Antibody Fv variants against mouse macrophage mannose receptor 1

The target is a C-type lectin domain of mouse macrophage mannose receptor 1. The site is a helix and its neighbouring loops and strands. Every structure and binding outcome here comes from computation rather than measurement.

Target sequence: FYGHCYYFESSFTRSWGQASLECLRMGASLVSIETAAESSFLSYRVEPLKSKTNFWIGMFRNVEGKWLWLNDNPVSFVNWKTGDPSGERNDCVVLASSSGLWNNIHCSSYKGFICK

Starting Fv: VH: EVQLVESGGGLVQPGGSLRLSCAASGFTFSDYDMNWVRQAPGKGLEWVGEITDSRQPVTTHYAESVKGRFTISRDDSKNSLYLQMNSLKTEDTAVYYCARVEYPESSFFGVRIIFDPWGQGTTVTVSS VL: DIVMTQTPLSLSVTPGQPASISCKSSQSLLFVGEYNLLNWVLQKPGQSPQRLIYEASNRASGVPDRFSGSGSGTDFTLKISRVEAEDVGVYYCMQVLLLPTFGQGTKLEIK

Modelled complex:
């Protein structure tokens, strides 16, 4: 998509930190979603996988409470599910494969992941 | 108590093969990534490879020095980790340790990686 | 691969005196701008390796407070404020950002 290659892992679930390191080993990062068009592309690609898992993306909440992309790109686009972000200790973000919307959840959860 | 016990070391000629075992007890073996690390006589520690936990189909990774010759596997029904070593070279002579990757629930981002425990080691000698 | 370089490779210390060990990595070990994925491991004479410090500065459970780790990015230091006889052994730094690699080890001896 627009000169980027994406890797989708739906079968091997990992914590957010483990998934981040898997992407790093490939020379990539957990995906940053920067535009509505990119969001639509990713939603299209993950919808067939909705019965398997949701996917870690590269957004996290730092110790100051700010939501950031792991690759340091500015946060300009968000696609939160209604009512999210919510809750303390839910500092990592999944892309819901059924909707393409984002949920914050506990970083130790096991999910699939998307590298860019 | 958490324990790892390596076995299967011995003397082997160059080009030969040997299979090491690591018996685990005191924890749910299938939940943990496991590693092999070796130490040549009088030398420092060298990472050999890893195998991921068994909650999903396992993945392995290897140091370049052993890639293509060594194979890591696990059998969760026996709480055992294995290292199959083929095409052995004299430079593979070392004490071989297995180690568990600790990944505590309290770790922020799940990135708190610690090798704990380590086994006692088993000695492999590759010589003519 | 990330190359880890320790200095000195050998250190002889009078009991009660401080010791300091340096570890440098060939690339930054800083993860998400906050966590340095650098561990310290101790191997006492005749024993297998054991955990000491994780994430550059956090002592593992059971490690005395005379051990401290510091540093960020590519430069890391392990300090022992007052060396005791039980501290003899070989100290390794180890990165866990990518496929793990170790420094050469620093042998600590008592004079």
């Amino acid at each position: 998509f627009y000169g980027h290659c994406y890797y989708f892992e739906s079968s091997f679930t990992r914590s957010w930190g483990q998934a981040s390191l898997e992407c790093l080993r490939m020379g990539a990062s957990l995906v940053s979603i920067e535009t509505a068009a990119e969001s639509s592309f990713l939603s299209y690609r993950v919808e067939p996988l909705k019965s398997k898992t949701n996917f870690w993306i590269g957004m996290f909440r730092n110790v100051e409470g700010k939501w950031l992309w792991l690759n340091d790109n500015p946060v300009s686009f968000v696609n939160w599910k209604t009512g999210d972000p919510s809750g303390e200790r839910n500092d990592c973000v999944v892309l819901a494969s059924s909707s393409g919307l984002w949920n914050n959840i506990h970083c130790s959860s096991y999910k699939g992941f998307i590298c860019k | 108590e958490v324990q790892l016990v390596e076995s299967g070391g011995g003397l082997v000629q160059p080009g030969g093969s040997l299979r090491l075992s690591c018996a685990a007890s005191g924890f749910t073996f299938s939940d943990y990534d496991m590693n092999w690390v070796r130490q040549a006589p009088g030398k420092g520690l060298e990472w050999v490879g890893e195998i991921t936990d068994s909650r999903q189909p396992v993945t392995t990774h290897y140091a370049e020095s052993v890639k293509g010759r060594f194979t890591i596997s696990r059998d969760d029904s026996k709480n055992s980790l294995y290292l199959q070593m083929n095409s052995l070279k004299t430079e593979d002579t070392a004490v071989y340790y297995c180690a568990r990757v600790e990944y505590p629930e309290s770790s922020f981002f799940g990135v708190r990686i610690i090798f704990d425990p380590w086994g006692q080691g088993t000695t492999v000698t590759v010589s003519s | 691969d990330i190359v880890m370089t320790q200095t000195p490779l050998s250190l002889s210390v009078t009991p009660g005196q401080p010791a300091s060990i340096s570890c440098k990595s060939s690339q930054s070990l800083l993860f998400v701008g906050e966590y340095n994925l650098l561990n310290w491991v101790l191997q006492k004479p005749g024993q297998s390796p054991q955990r000491l410090i994780y994430e550059a500065s956090n002592r593992a459970s059971g490690v005395p407070d005379r051990f401290s780790g510091s540093g960020s990015g590519t430069d890391f230091t392990l300090k022992i404020s007052r060396v005791e006889a039980e501290d003899v052994g070989v100290y390794y730094c180890m990165q866990v950002l990518l496929l793990p690699t170790f420094g050469q080890g620093t042998k600590l001896e008592i004079k």

Binder residues are labelled HC (heavy chain) or LC (light chain), and unlabelled residues belong to the target. Numbering is sequential along each chain. At the start, CDR-H3 reaches Trp16 and Gly17 on the helix and Phe60 on a strand, while the LC loops lie along the helix. HC Asp33 and HC Asp53 form salt bridges with Arg14, and HC Glu50 with Arg25. Each mutant is made from the best design so far, called the template, and compared with it.

When you put HC F109I and LC V32L into the binder, predicted affinity falls. HC Phe109 in CDR-H3 and LC Val32 in CDR-L1 both rest against Trp16 and Phe60. The replacements are still hydrophobic, so shape may be the problem, but the mutant cannot be placed reliably. The template stays.

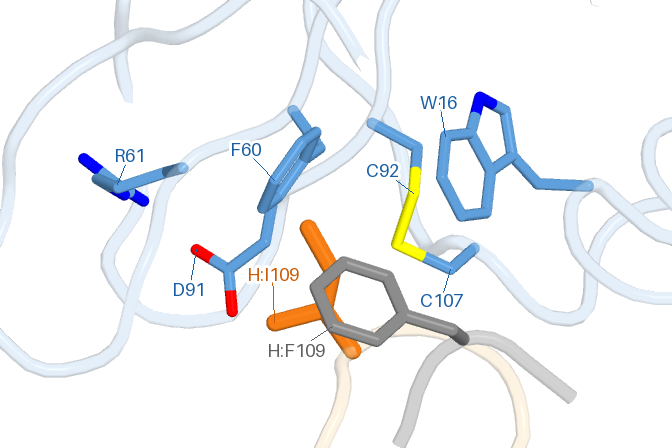
HC F109I, with the old side chain gray, the new one orange, and target residues including Trp16, Phe60 and Cys107 blue. Only one of the repeated predictions is pictured each time, with dashes for its possible hydrogen bonds; the description keeps to bonds found in a majority of the models.

For HC G110A with LC L37G, the model output is impaired binding. HC Gly110 grazes Ser15, Gly17 and Gln18, and LC Leu37 just reaches Leu21. A methyl group may crowd the first spot, or glycine leave a gap at the second, though there is no dependable pose to check. Neither is kept.

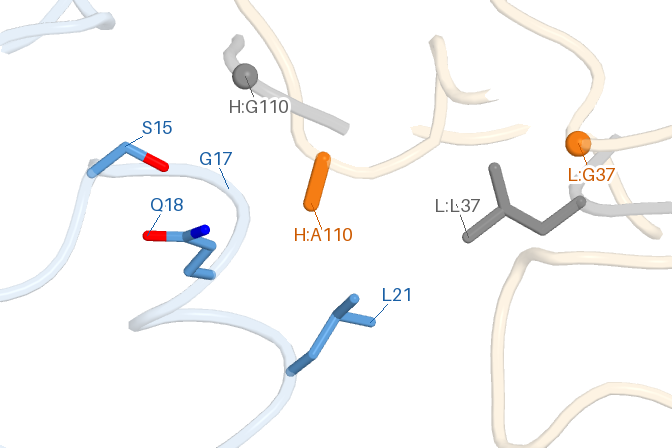
HC G110A and LC L37G with target Ser15, Gly17, Gln18 and Leu21.

The HC E105R, LC F31E mutant underperforms the template in predicted binding. HC Glu105 has no steady target contact, whereas LC Phe31 lies against Trp16 and Ser20. Trading that ring for a charge is the likelier cause, but the mutant's placement is uncertain. Both are dropped.

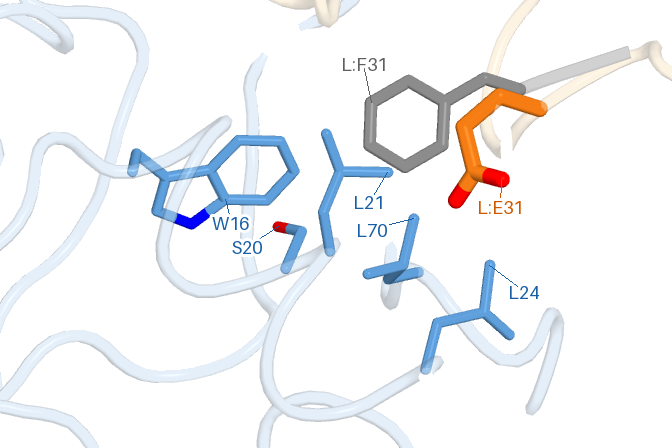
LC F31E laid onto the template's pose, near target Trp16, Ser20 and Leu21.

With HC F108R alone, predicted affinity rises sharply. The phenylalanine in CDR-H3 merely leans on Asp91, an acidic loop residue. Arginine answers that charge with a salt bridge and also hydrogen-bonds to the backbone of Arg61. These bonds apparently outweigh the loss of some LC packing on Leu70 and Leu24. This mutant becomes the template.

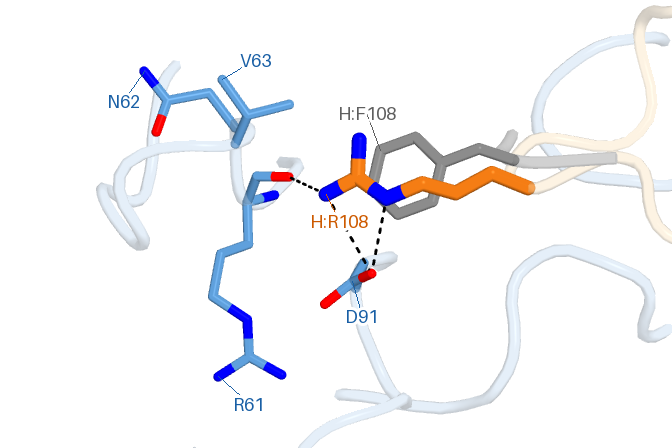
HC F108R with target Arg61, Asn62, Val63 and Asp91.

The model output for LC F31V is severely impaired binding, and the template stays. LC Phe31 covers Trp16, Gly17 and Ser20 on the helix, and with valine no trustworthy pose emerges. Hydrophobicity alone seems insufficient here, probably because a short branched side chain lacks the ring's reach.

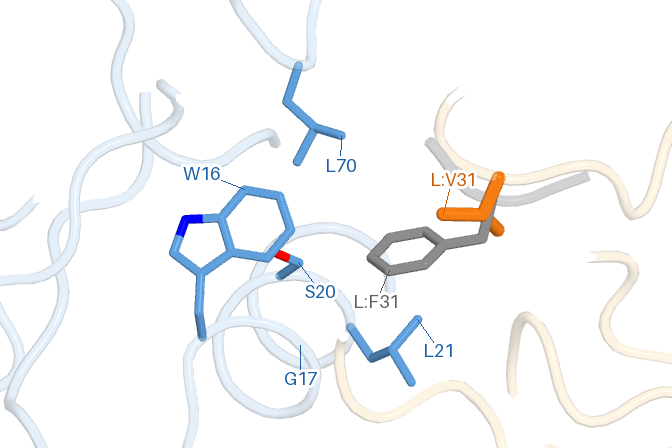
LC F31V laid onto the template's pose, near target Trp16, Gly17 and Ser20.

The HC Q56S, HC F109L mutant outperforms the template in predicted binding. HC Ser56 in CDR-H2 keeps the contact with Phe12 and adds a hydrogen bond to the Thr13 backbone. HC Leu109 gives up Cys92 and Cys107 but retains Trp16, Phe60 and the backbone hydrogen bond with Gly17. The LC contacts lost earlier on Leu70 and Leu24 return. Either substitution could be responsible, and both enter the template.

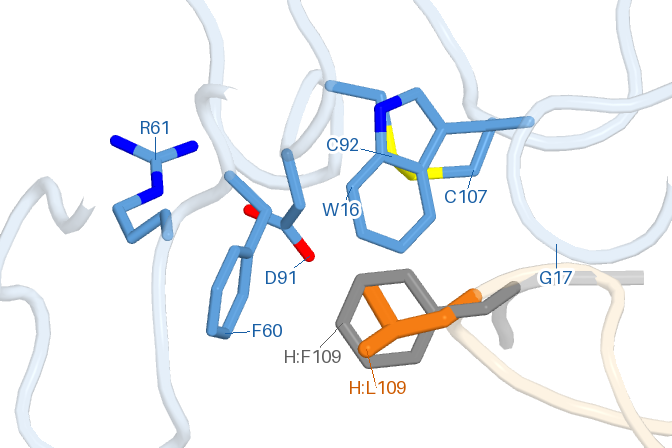
HC F109L with target Trp16, Gly17, Phe60, Cys92 and Cys107.

When you put LC L97W and LC L99Y into CDR-L3, predicted affinity falls steeply. LC Leu97 sits against Leu24, which tryptophan only brushes, while LC Tyr99 stays on Arg25. LC Phe31 and LC Leu37 both lose Leu21, suggesting that the added bulk shifts the light chain on the helix. Neither is kept.

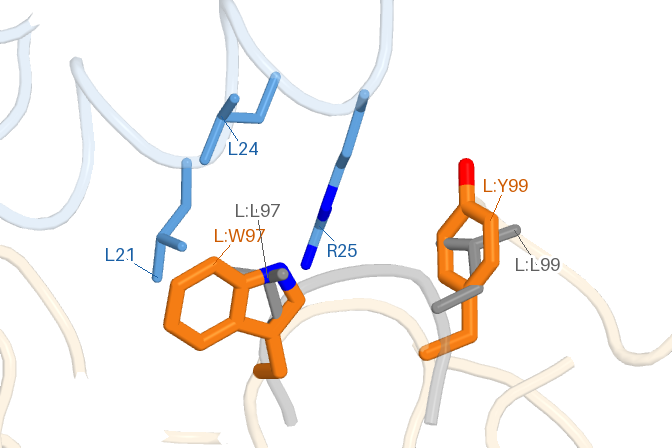
LC L97W and LC L99Y with target Leu21, Leu24 and Arg25.

For HC V111L with LC E34V, modelled binding is essentially unaltered. HC Leu111 covers Gly17 and Leu21 as valine does, while LC Val34 loses the glutamate's contact with Val63. HC Arg108 loses its hydrogen bond to Arg61 and HC Asp53 gains one to Tyr110, so the changes may cancel. The template stays.

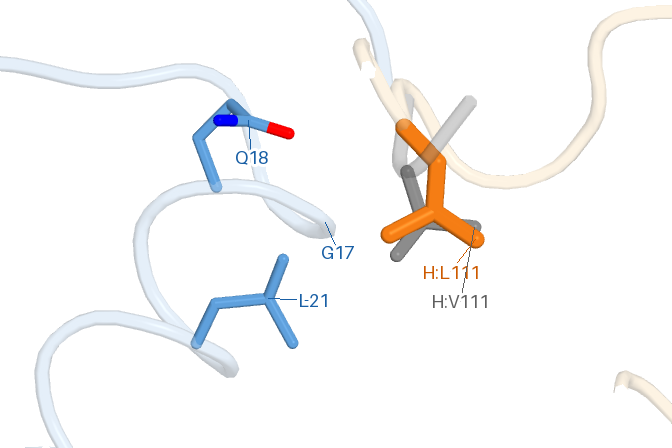
HC V111L with target Gly17, Gln18 and Leu21.

The HC R108Y mutant is predicted to bind less well than the template. Tyrosine preserves the hydrogen bond to the Arg61 backbone and lies against Val63 and Asp91, but cannot form the salt bridge. This points to charge as arginine's advantage, and HC Arg108 is retained.

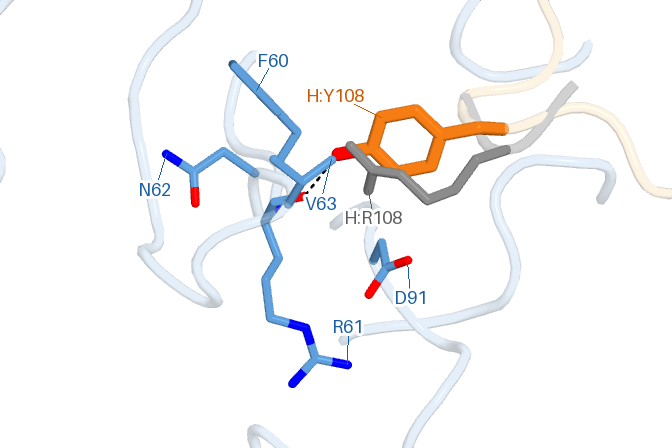
HC R108Y with target Arg61, Val63 and Asp91.

Putting in HC R108P and HC G110N lowers predicted affinity. Proline loses the bonds to Asp91 and Arg61. In this template, the backbone of HC Gly110 hydrogen-bonds to Ser15 and Gln18, whereas asparagine bonds only to Ser15. Either loss could matter, and both substitutions are dropped.

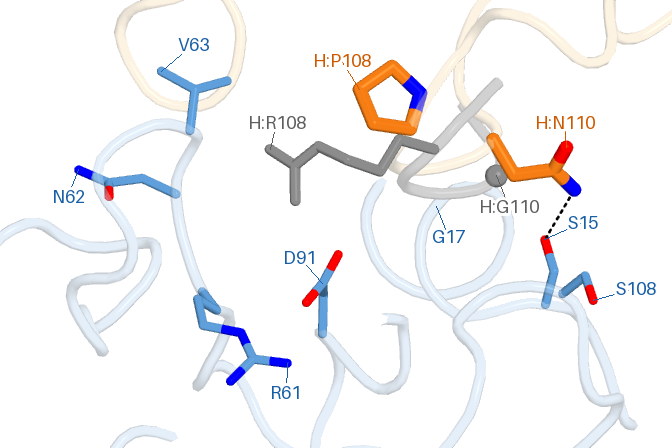
HC R108P and HC G110N with target Ser15, Gly17, Arg61 and Asp91.

The model output for HC P104G with LC F31Y is roughly unchanged binding. HC position 104 has no steady target contact before or after. LC Tyr31 stays on Leu21 and hydrogen-bonds to Ser20, perhaps making up for lost packing on Trp16 and Leu70. Another aromatic ring seems acceptable here, but the template stays.

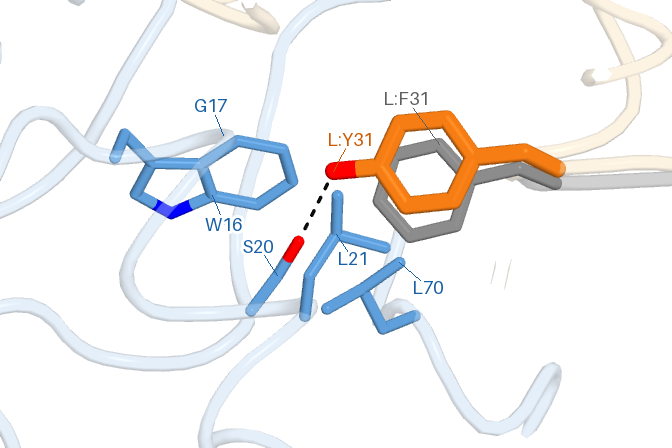
LC F31Y with target Trp16, Ser20, Leu21 and Leu70.

The HC G110Q, LC L98E mutant falls below the template in predicted binding. HC Gln110 touches Ser15 and Ser108 but lacks glycine's backbone hydrogen bonds. LC Glu98 largely gives up leucine's packing on Leu24 and Arg25, and forms no salt bridge in return. Both changes plausibly cost something, and neither is kept.

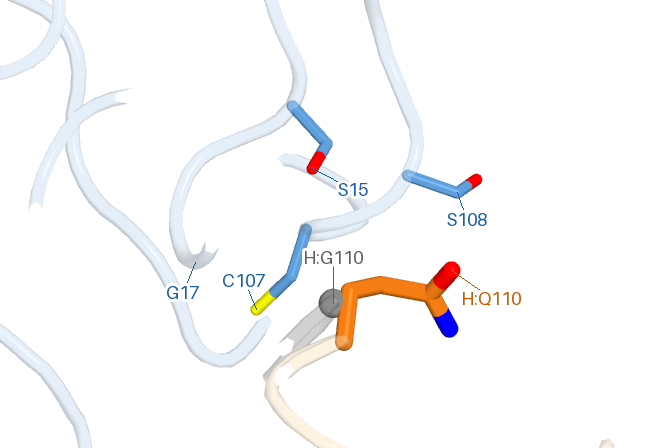
HC G110Q with target Ser15, Gly17, Cys107 and Ser108.

When you put in HC V101I and LC E34V, predicted affinity falls. HC position 101 has no lasting target contact with either side chain, and LC Val34 again loses Val63. Packing on Leu21 thins elsewhere. Since LC E34V was tolerated in another pairing, the contacts offer no clear explanation. The template stays.

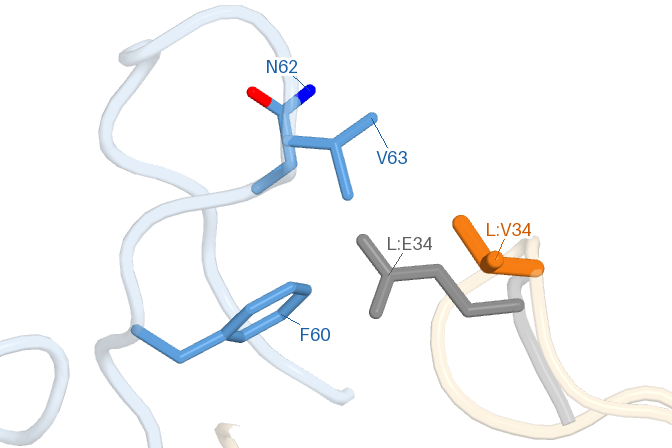
LC E34V with target Phe60, Asn62 and Val63.

For LC V32A with LC L97M, the model output is improved binding. LC Ala32 keeps Phe60 but loses Trp16 and Leu70, and LC Met97 only skims Leu21 and Leu24. These lighter contacts do not explain the gain. The Fv may settle differently, since HC Asp53 gains a hydrogen bond to Tyr110, but that also appears in mutants that do not improve. Both substitutions enter the template.

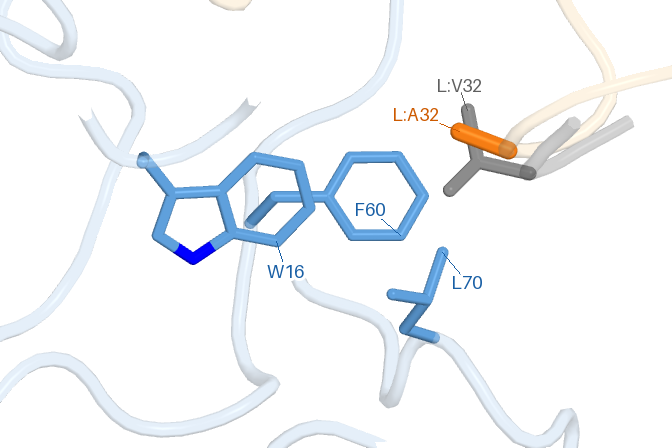
LC V32A with target Trp16, Phe60 and Leu70.

The HC E50D, HC T52S mutant parallels the template in predicted binding. In CDR-H2, the shorter HC Asp50 keeps the Arg25 salt bridge and avoids the like charge of Glu22. HC Ser52 holds Phe12 but loses Arg14, which may offset that relief. Neither is carried forward.

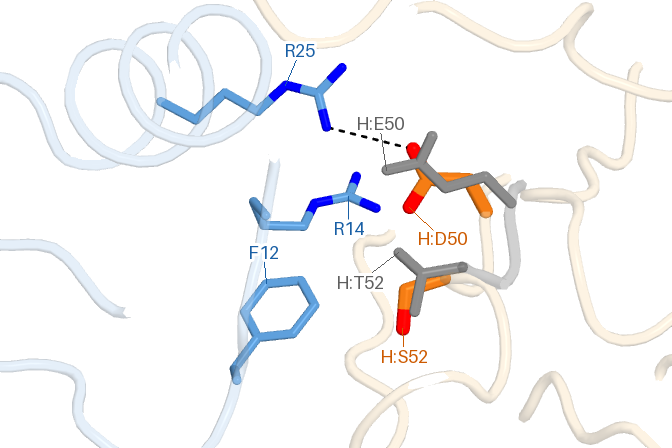
HC E50D and HC T52S with target Phe12, Arg14 and Arg25.

With HC V111I, predicted affinity holds. Isoleucine meets Gly17 and Leu21 just as valine does, so its extra carbon seems to add little. The template stays.

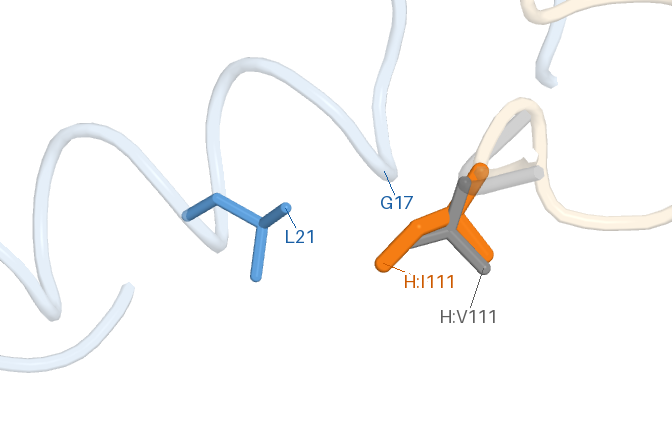
HC V111I with target Gly17 and Leu21.

The best design overall carries HC Q56S, HC F108R, HC F109L, LC V32A and LC L97M. It is predicted to bind far better than the start, with a confidently modelled interface.

Final Fv: VH: EVQLVESGGGLVQPGGSLRLSCAASGFTFSDYDMNWVRQAPGKGLEWVGEITDSRSPVTTHYAESVKGRFTISRDDSKNSLYLQMNSLKTEDTAVYYCARVEYPESSRLGVRIIFDPWGQGTTVTVSS VL: DIVMTQTPLSLSVTPGQPASISCKSSQSLLFAGEYNLLNWVLQKPGQSPQRLIYEASNRASGVPDRFSGSGSGTDFTLKISRVEAEDVGVYYCMQVMLLPTFGQGTKLEIK

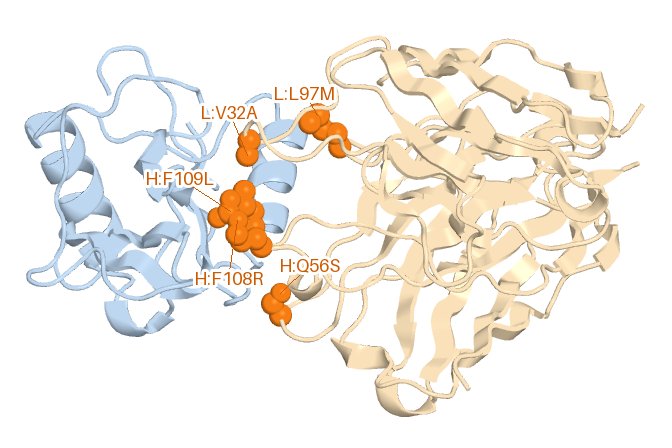
The whole final complex, with the target pale blue, the binder pale orange, and side chains that differ from the start as orange spheres.

The predictions most clearly favor arginine at HC 108, pairing with Asp91 and the Arg61 backbone, and an aromatic ring at LC 31 against the helix. Phenylalanine or tyrosine at the former and valine at the latter all fare worse. The favored interface also keeps acidic side chains at HC 33 and HC 53 for Arg14, and at HC 50 for Arg25. At HC 111, valine, isoleucine and probably leucine all suit Gly17 and Leu21.

Other preferences rest on paired substitutions and are less certain. The predictions favor leucine at HC 109 against Trp16 and Phe60, together with serine at HC 56 beside Thr13, and alanine at LC 32 together with methionine at LC 97. They also favor keeping glycine at HC 110 for its backbone hydrogen bonds, and leucines at LC 98 and LC 99 over Leu24 and Arg25. They argue against adding a side chain at HC 110, placing glutamate at LC 31 or LC 98, and putting large aromatics at both LC 97 and LC 99.